A phenylalanine on a loop of the target, the Skp1-related protein from Caenorhabditis, gave this site its character: three hydrophobic side chains from the binder's first helix gathered around it. The binder was a 65-residue minibinder with three helices. All structures and effects described here came from computational prediction, and none was measured.

Target sequence: MVVGQKKPLYRIRSCDGEVLVVEDWLIQKSKCFSLVFSYFKDSPQILQTTVSSYLLVKIIEWCYHHRHDEEDQEYRIITEWDADYLQANNAIIFHLVEAAFRLEIRGLVEVACRAVSIMIGRPFKEVRVMLRVEGIAAEHEELEEEEEEILPAMTAT

Starting binder sequence: MKELKKRIFDLINEIARKGPDNIEGFLALRYVIRTLHKKQKKGEEPSEEELRKHIEYLEKTLEEL

Structure prediction before any mutation:
Amino acid sequence: MVVGQKKPLYRIRSCDGEVLVVEDWLIQKSKCFSLVFSYFKDSPQILQTTVSSYLLVKIIEWCYHHRHDEEDQEYRIITEWDADYLQANNAIIFHLVEAAFRLEIRGLVEVACRAVSIMIGRPFKEVRVMLRVEGIAAEHEELEEEEEEILPAMTAT
Amino acid sequence: MKELKKRIFDLINEIARKGPDNIEGFLALRYVIRTLHKKQKKGEEPSEEELRKHIEYLEKTLEEL
Repeated sequence: MVVGQKKPLYRIRSCDGEVLVVEDWLIQKSKCFSLVFSYFKDSPQILQTTVSSYLLVKIIEWCYHHRHDEEDQEYRIITEWDADYLQANNAIIFHLVEAAFRLEIRGLVEVACRAVSIMIGRPFKEVRVMLRVEGIAAEHEELEEEEEEILPAMTAT
Repeated sequence: MKELKKRIFDLINEIARKGPDNIEGFLALRYVIRTLHKKQKKGEEPSEEELRKHIEYLEKTLEEL
């Protein structure tokens, strides 16, 4: 007897109106998606994104390749596959970094920033500042980032 | 309350629909989502008053977009 296993499916909408049906491996790569779908799981509705369908397809490609990565994996070294991926998308790399940052896909932001660092000859840390993606932190920082800089800037003032 | 949570989800979608140029919208959504998630991880539920405050914040954000 074989139990028909259906993978959980999620629906997201691009900023240009395309609805994409995606699987758990994409959701797990995005802190944004995972938090929303975890908290609002009684709402099987379409989640609107700020990302174009073109960029979502590129992001999904990266996330699929990396779907078996450990949750706390470090992305300090650009693999051969990542290098080819980033080279193929070189013309849109800044848009790709911004989209990955907005979706909080840490691995993609890190590998793309390293590629930009090589491209413009600037240190990785400097590139993160230039692209304003400092807000994606290692998981051990999650316990202590909760209210300080972001909260006063966004709500009180 | 399911109704207040549904309203928040709808506001998330409305703000996100304003497009990728909207940094104020993005930051507001991130704050609310992360705040709700942190309470959920602690096993706490936001009060009805807290949910209404999130709704007012998101409604004001949306209005200014």

Each variant carried one substitution in the binder and was compared with the current lead, initially the starting design.

## Variant 1: K6E

Lys6, in the binder's first helix, had no steady target contact. Changing it to glutamate had no net effect on predicted binding. Glu6 only grazed the target's Ser43, apparently too little to matter.

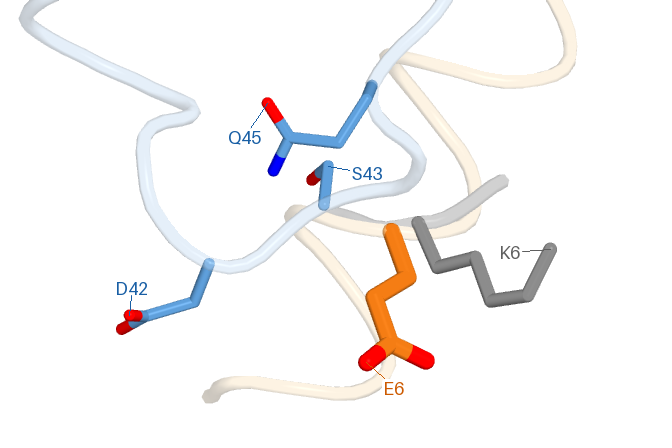
K6E, with the old side chain in gray, the new one in orange and target residues Asp42, Ser43 and Gln45 in blue. The close-ups each come from a single predicted structure, whose polar contacts are dashed; some don't hold up in repeat predictions, and the text doesn't count them.

## Variant 2: I23L

Ile23, in the binder's second helix, brushed the target's Arg102. Leucine in its place seemed inconsequential for modelled binding. Leu23 brushed target Arg132 instead, exchanging one marginal contact for another.

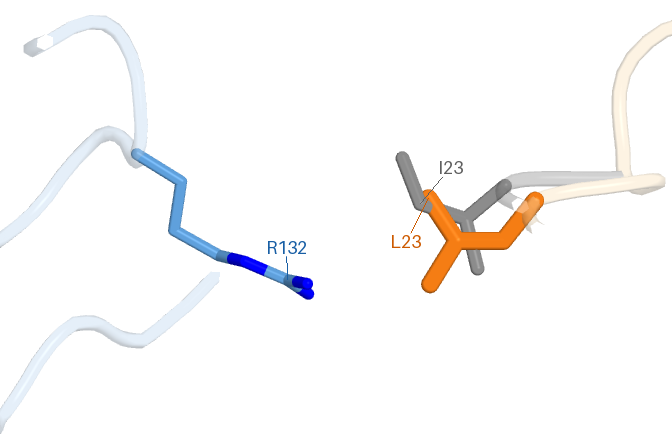
I23L beside target Arg132.

## Variant 3: A16N

Ala16, in the binder's first helix, rested against target Gln48. Here asparagine raised predicted binding greatly, and the variant became the current lead. Asn16 hydrogen-bonded to the backbone of Gln48 and packed against both that residue and target Thr50. An amide suits a loop with exposed backbone groups, which probably explained the gain, although the binder also shifted and its Lys5 met target Phe40.

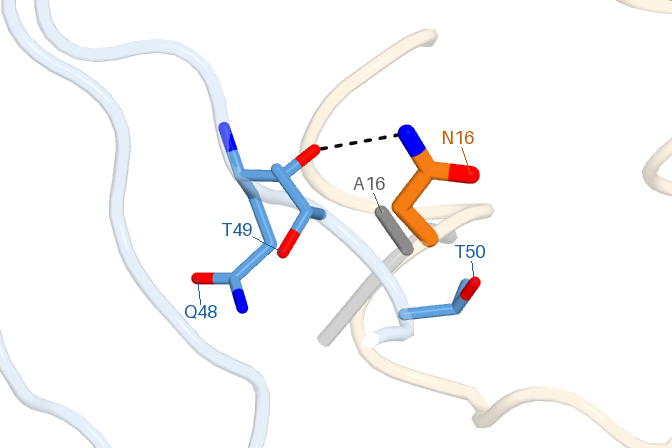
A16N with target Gln48, Thr49 and Thr50.

## Variant 4: N16T

Threonine replaced the binder's Asn16, which bonded to the backbone of target Gln48. By the model's reckoning, this variant was a weaker binder than the current lead. Thr16 lay against target Gln48 and Thr49 without the hydrogen bond, perhaps because its hydroxyl could not reach as far as the amide.

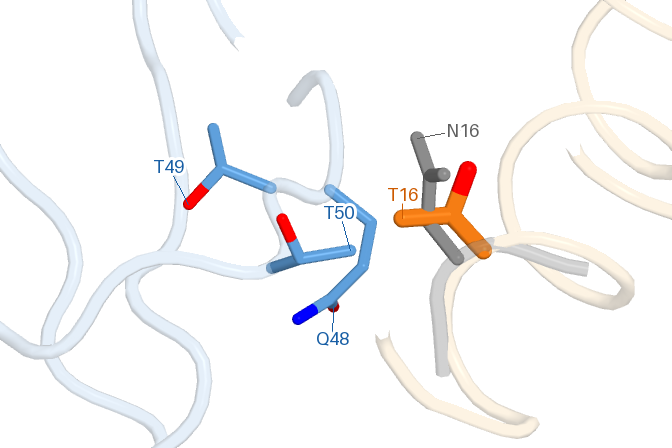
N16T with target Gln48, Thr49 and Thr50.

## Variant 5: F9M

Phe9, in the binder's first helix, nestled among target Val36, Phe40, Gln45, Ile46 and Leu47. Set against the current lead, the methionine variant was predicted to bind more weakly. Met9 kept Val36, Phe40 and Leu47 but lost the others, suggesting that a flexible hydrophobic chain filled this patch less fully than a broad ring.

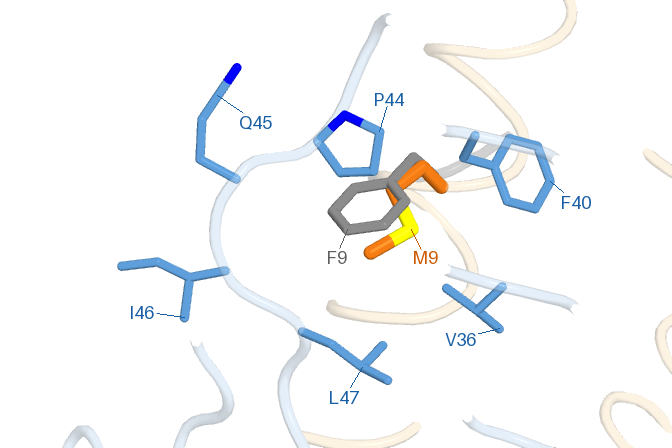
F9M among target Val36, Phe40, Pro44, Gln45, Ile46 and Leu47.

## Variant 6: F9Q

The binder's Phe9, on that same largely hydrophobic patch, was changed to glutamine. With F9Q in place, the binder was expected to hold the target far less well. No reliable bound arrangement emerged, so new contacts could not be assigned. A polar amide was probably a poor match for the nonpolar surface.

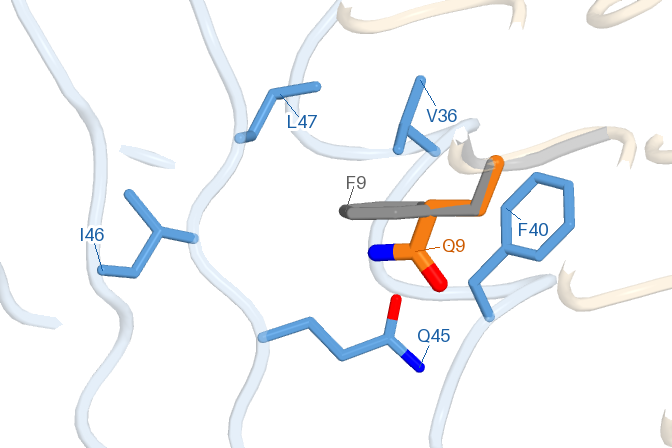
F9Q laid onto the earlier design's pose, with target Val36, Phe40, Gln45, Ile46 and Leu47.

## Variant 7: K6Q

The binder's Lys6, still without a steady partner, was changed to glutamine. Predicted binding was enhanced, and K6Q joined A16N in the current lead. Gln6 formed a hydrogen bond with target Gln45. Since glutamate had made no difference here, this bond was a likelier cause than removal of the positive charge.

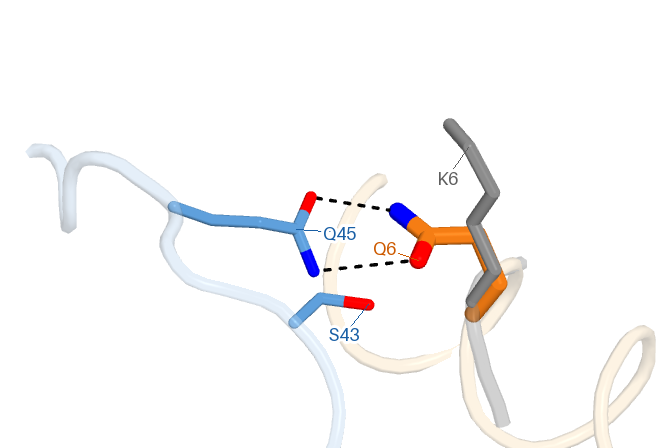
K6Q beside target Ser43 and Gln45.

## Variant 8: F9S

Serine replaced the binder's Phe9, whose ring spanned target Val36, Phe40 and the stretch from Gln45 to Leu47. The substitution appeared highly unfavorable to computed binding. The binder could not be placed with confidence. Serine presumably offered neither the bulk nor the hydrophobic surface that methionine had partly preserved.

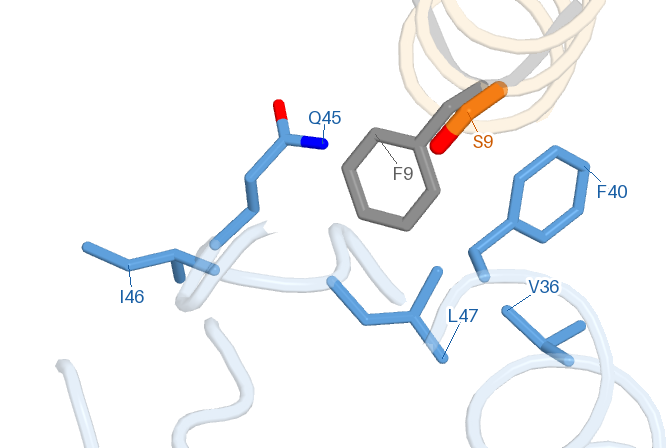
F9S laid onto the earlier design's pose, with target Val36, Phe40, Gln45, Ile46 and Leu47.

## Variant 9: I8N

Ile8, in the binder's first helix, leaned on target Phe40. Here asparagine lowered predicted binding. Asn8 still touched the ring, but the binder shifted, bringing its Val32 and Leu36 onto Phe40 while its Lys5 and Pro20 lost contact with target Tyr39 and Thr50, respectively. A polar group against the aromatic ring may have unsettled the fit.

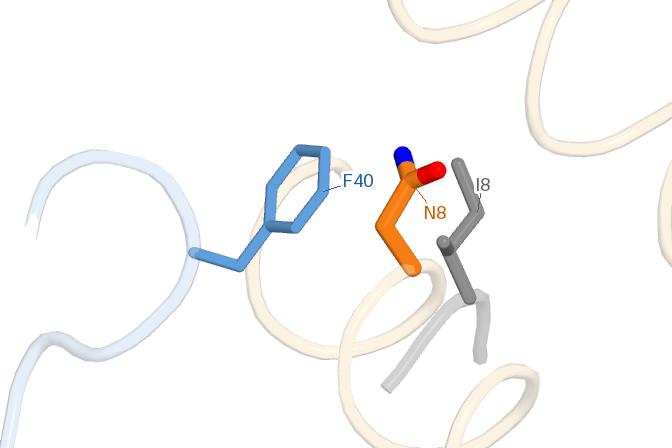
I8N beside target Phe40.

## Variant 10: N16A

The binder's Asn16, which engaged target Gln48 and Thr50, was returned to alanine. The model rated this variant a weaker binder than the current lead. Ala16 retained only the packing against Gln48. Together with the threonine result, this pointed to the backbone hydrogen bond as asparagine's main contribution.

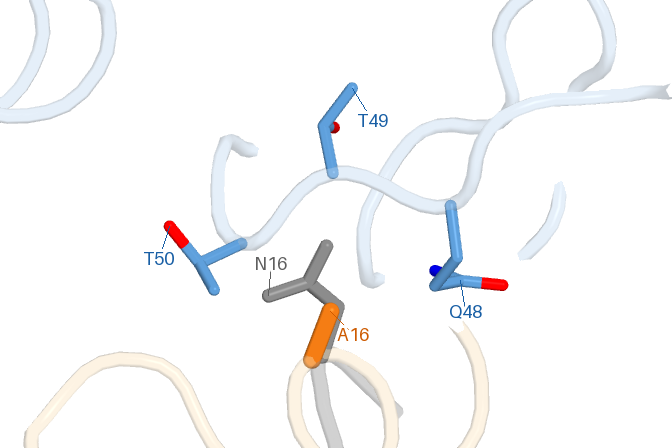
N16A with target Gln48, Thr49 and Thr50.

## Variant 11: N22S

Asn22, in the loop between the binder's first two helices, made glancing contact with target Arg102. The serine variant was predicted to bind more tightly than the current lead and took its place. Ser22 formed a backbone hydrogen bond with Arg102, and binder Asp21 no longer sat close to the similarly charged target Glu98. The smaller side chain may have helped indirectly, by letting the loop settle differently.

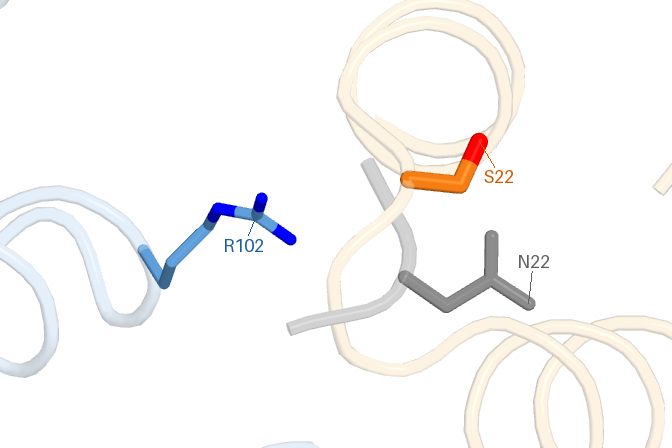
N22S beside target Arg102.

## Variant 12: K5I

Lys5, in the binder's first helix, lay against target Tyr39 and formed a salt bridge with target Asp42. With isoleucine there, binding was expected to be much weaker. Ile5 touched target Tyr39 and Phe40 but could not pair with the aspartate, and binder Ile12 and Gln40 lost their packing against those rings. The added hydrophobic contact apparently fell well short of repaying these losses.

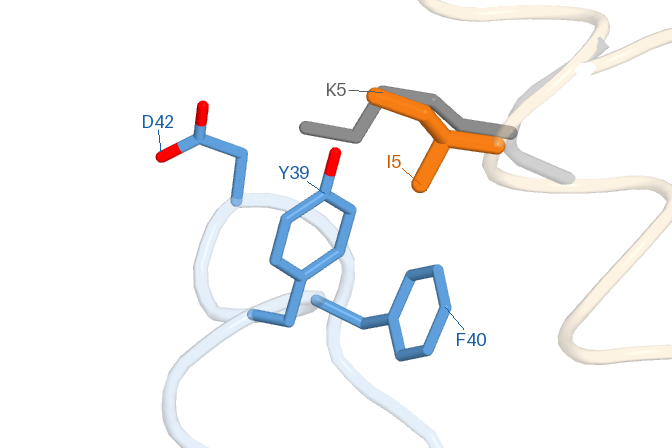
K5I with target Tyr39, Phe40 and Asp42.

## Variant 13: L36K

Leu36, which reached from the binder's second helix to target Tyr39, was changed to lysine. A large impairment of predicted binding followed. Lys36 kept the tyrosine contact and hydrogen-bonded to target Ser38, and further contacts appeared elsewhere, although binder Gln40 lost its packing with Tyr39. The cost of partly burying a charge may have outweighed the additions.

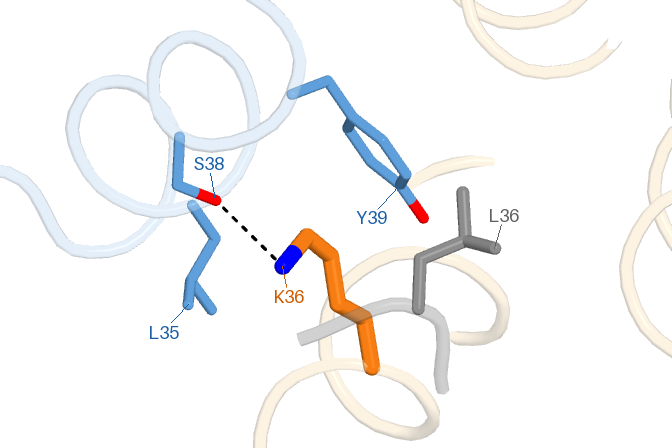
L36K with target Leu35, Ser38 and Tyr39.

## Variant 14: H54M

His54, in the binder's third helix, had no consistent partner on the target. Methionine seemed to make no difference to modelled binding. Met54 found no partner either, as might be expected away from the binding face.

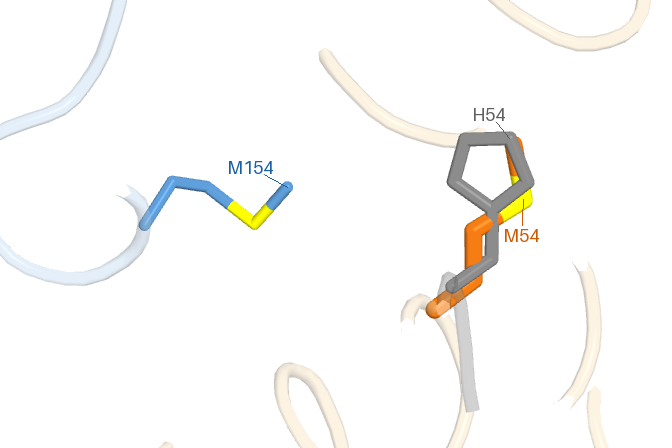
H54M with target Met154.

## Variant 15: F26L

Phe26, in the binder's second helix, sat against target Phe101 and Arg102. Here leucine kept predicted binding steady. Leu26 only skimmed those residues, while binder Arg30 gained a hydrogen bond to the backbone of Phe101. Either that bond compensated, or the ring had contributed little.

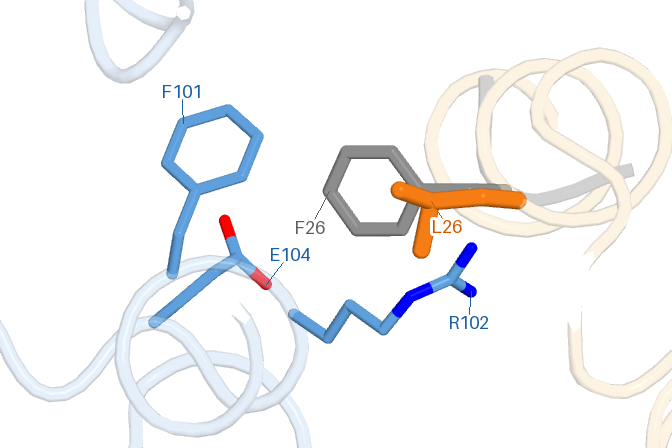
F26L with target Phe101, Arg102 and Glu104.

## Variant 16: L36Q

Glutamine replaced the binder's Leu36, which packed against target Tyr39. In the prediction, this variant was a weaker binder than the current lead. Gln36 touched target Leu35 and Tyr39, but binder Ile12, Arg17 and Asp21 lost contacts elsewhere. Both substitutions at this position suggested a preference for a nonpolar side chain, with a neutral amide costing less than a positive charge.

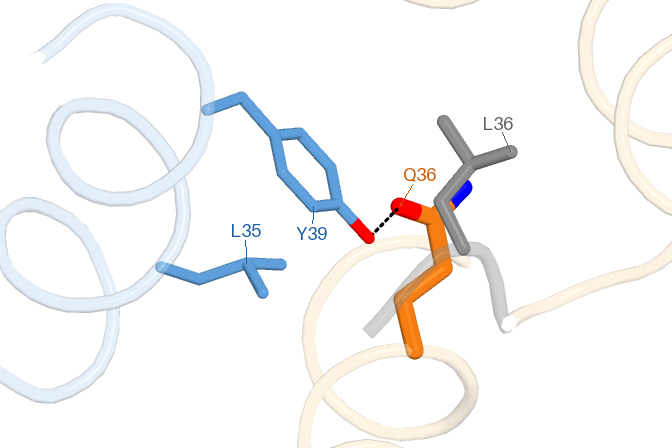
L36Q beside target Leu35 and Tyr39.

## Variant 17: K53F

Lys53, in the binder's third helix, made no lasting target contact. The phenylalanine variant and the current lead were predicted to bind about equally. Phe53 reached target Leu151, a contact probably too peripheral to add much.

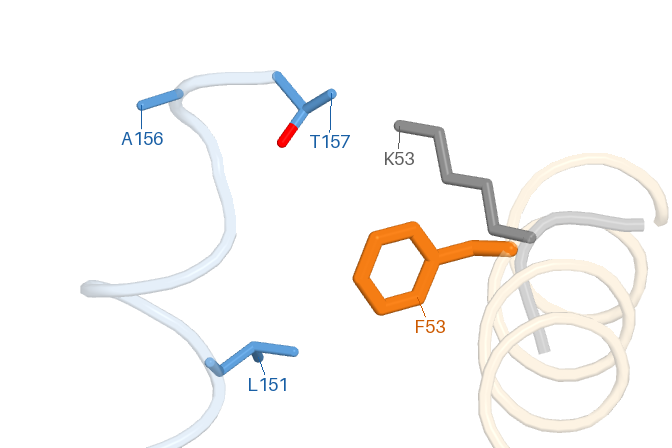
K53F with target Leu151, Ala156 and Thr157.

## Variant 18: K38W

Lys38, in the binder's second helix, lightly touched target Leu143 and Glu147. With tryptophan in place, expected binding was about the same. Trp38 had no steady contact, suggesting that the lysine's light touches had been dispensable.

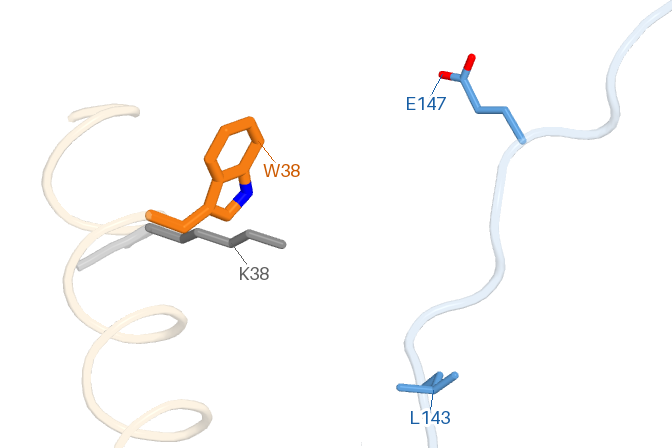
K38W with target Leu143 and Glu147.

## Variant 19: E50L

Glu50, which had no regular target contact from the binder's third helix, was changed to leucine. No net effect on binding was predicted. Leu50 also stayed clear of the target, and small changes around binder Lys5 and Arg17 apparently mattered little.

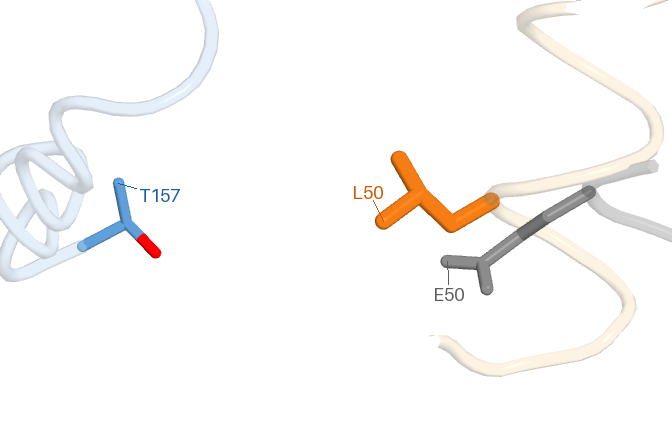
E50L with target Thr157.

## The resulting design

The best design overall was variant 11, which carried K6Q, A16N and N22S. It was predicted to bind far better than the starting design, and its interface was modelled with confidence.

Final binder sequence: MKELKQRIFDLINEINRKGPDSIEGFLALRYVIRTLHKKQKKGEEPSEEELRKHIEYLEKTLEEL

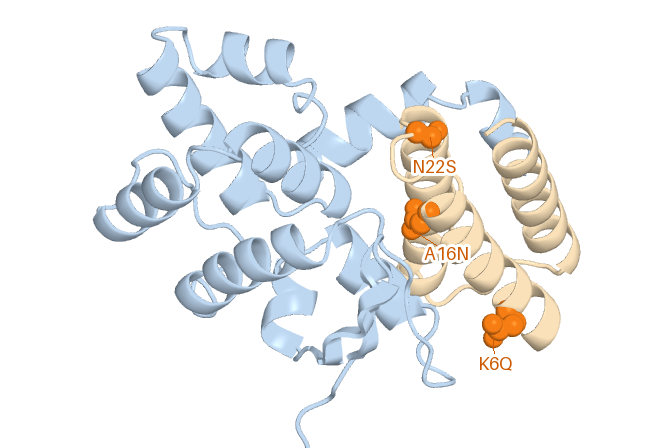
The whole final complex, with the target in pale blue, the binder in pale orange and the side chains changed by K6Q, A16N and N22S as orange spheres.

## What this target wanted

The predictions favored a hydrophobic center around target Val36, Tyr39, Phe40 and Leu47. On the binder, that meant a large aromatic ring at position 9 and aliphatic side chains at 8 and 36. Binder Ile12 and Ile33 also packed there but were not varied.

Around that center, the predictions favored specific polar partners: binder Lys5 for target Asp42, binder Gln6 for target Gln45, and binder Asn16 for the backbone of target Gln48. A small serine at binder position 22 suited the loop facing target Arg102. Binder positions 23, 26, 38, 50, 53 and 54 each tolerated the one substitution tried, without benefit.

The changes to avoid, on these predictions, were polar side chains at binder positions 8, 9 and 36, loss of the ring at 9, loss of the amide at 16, and trading the salt bridge at 5 for hydrophobic packing.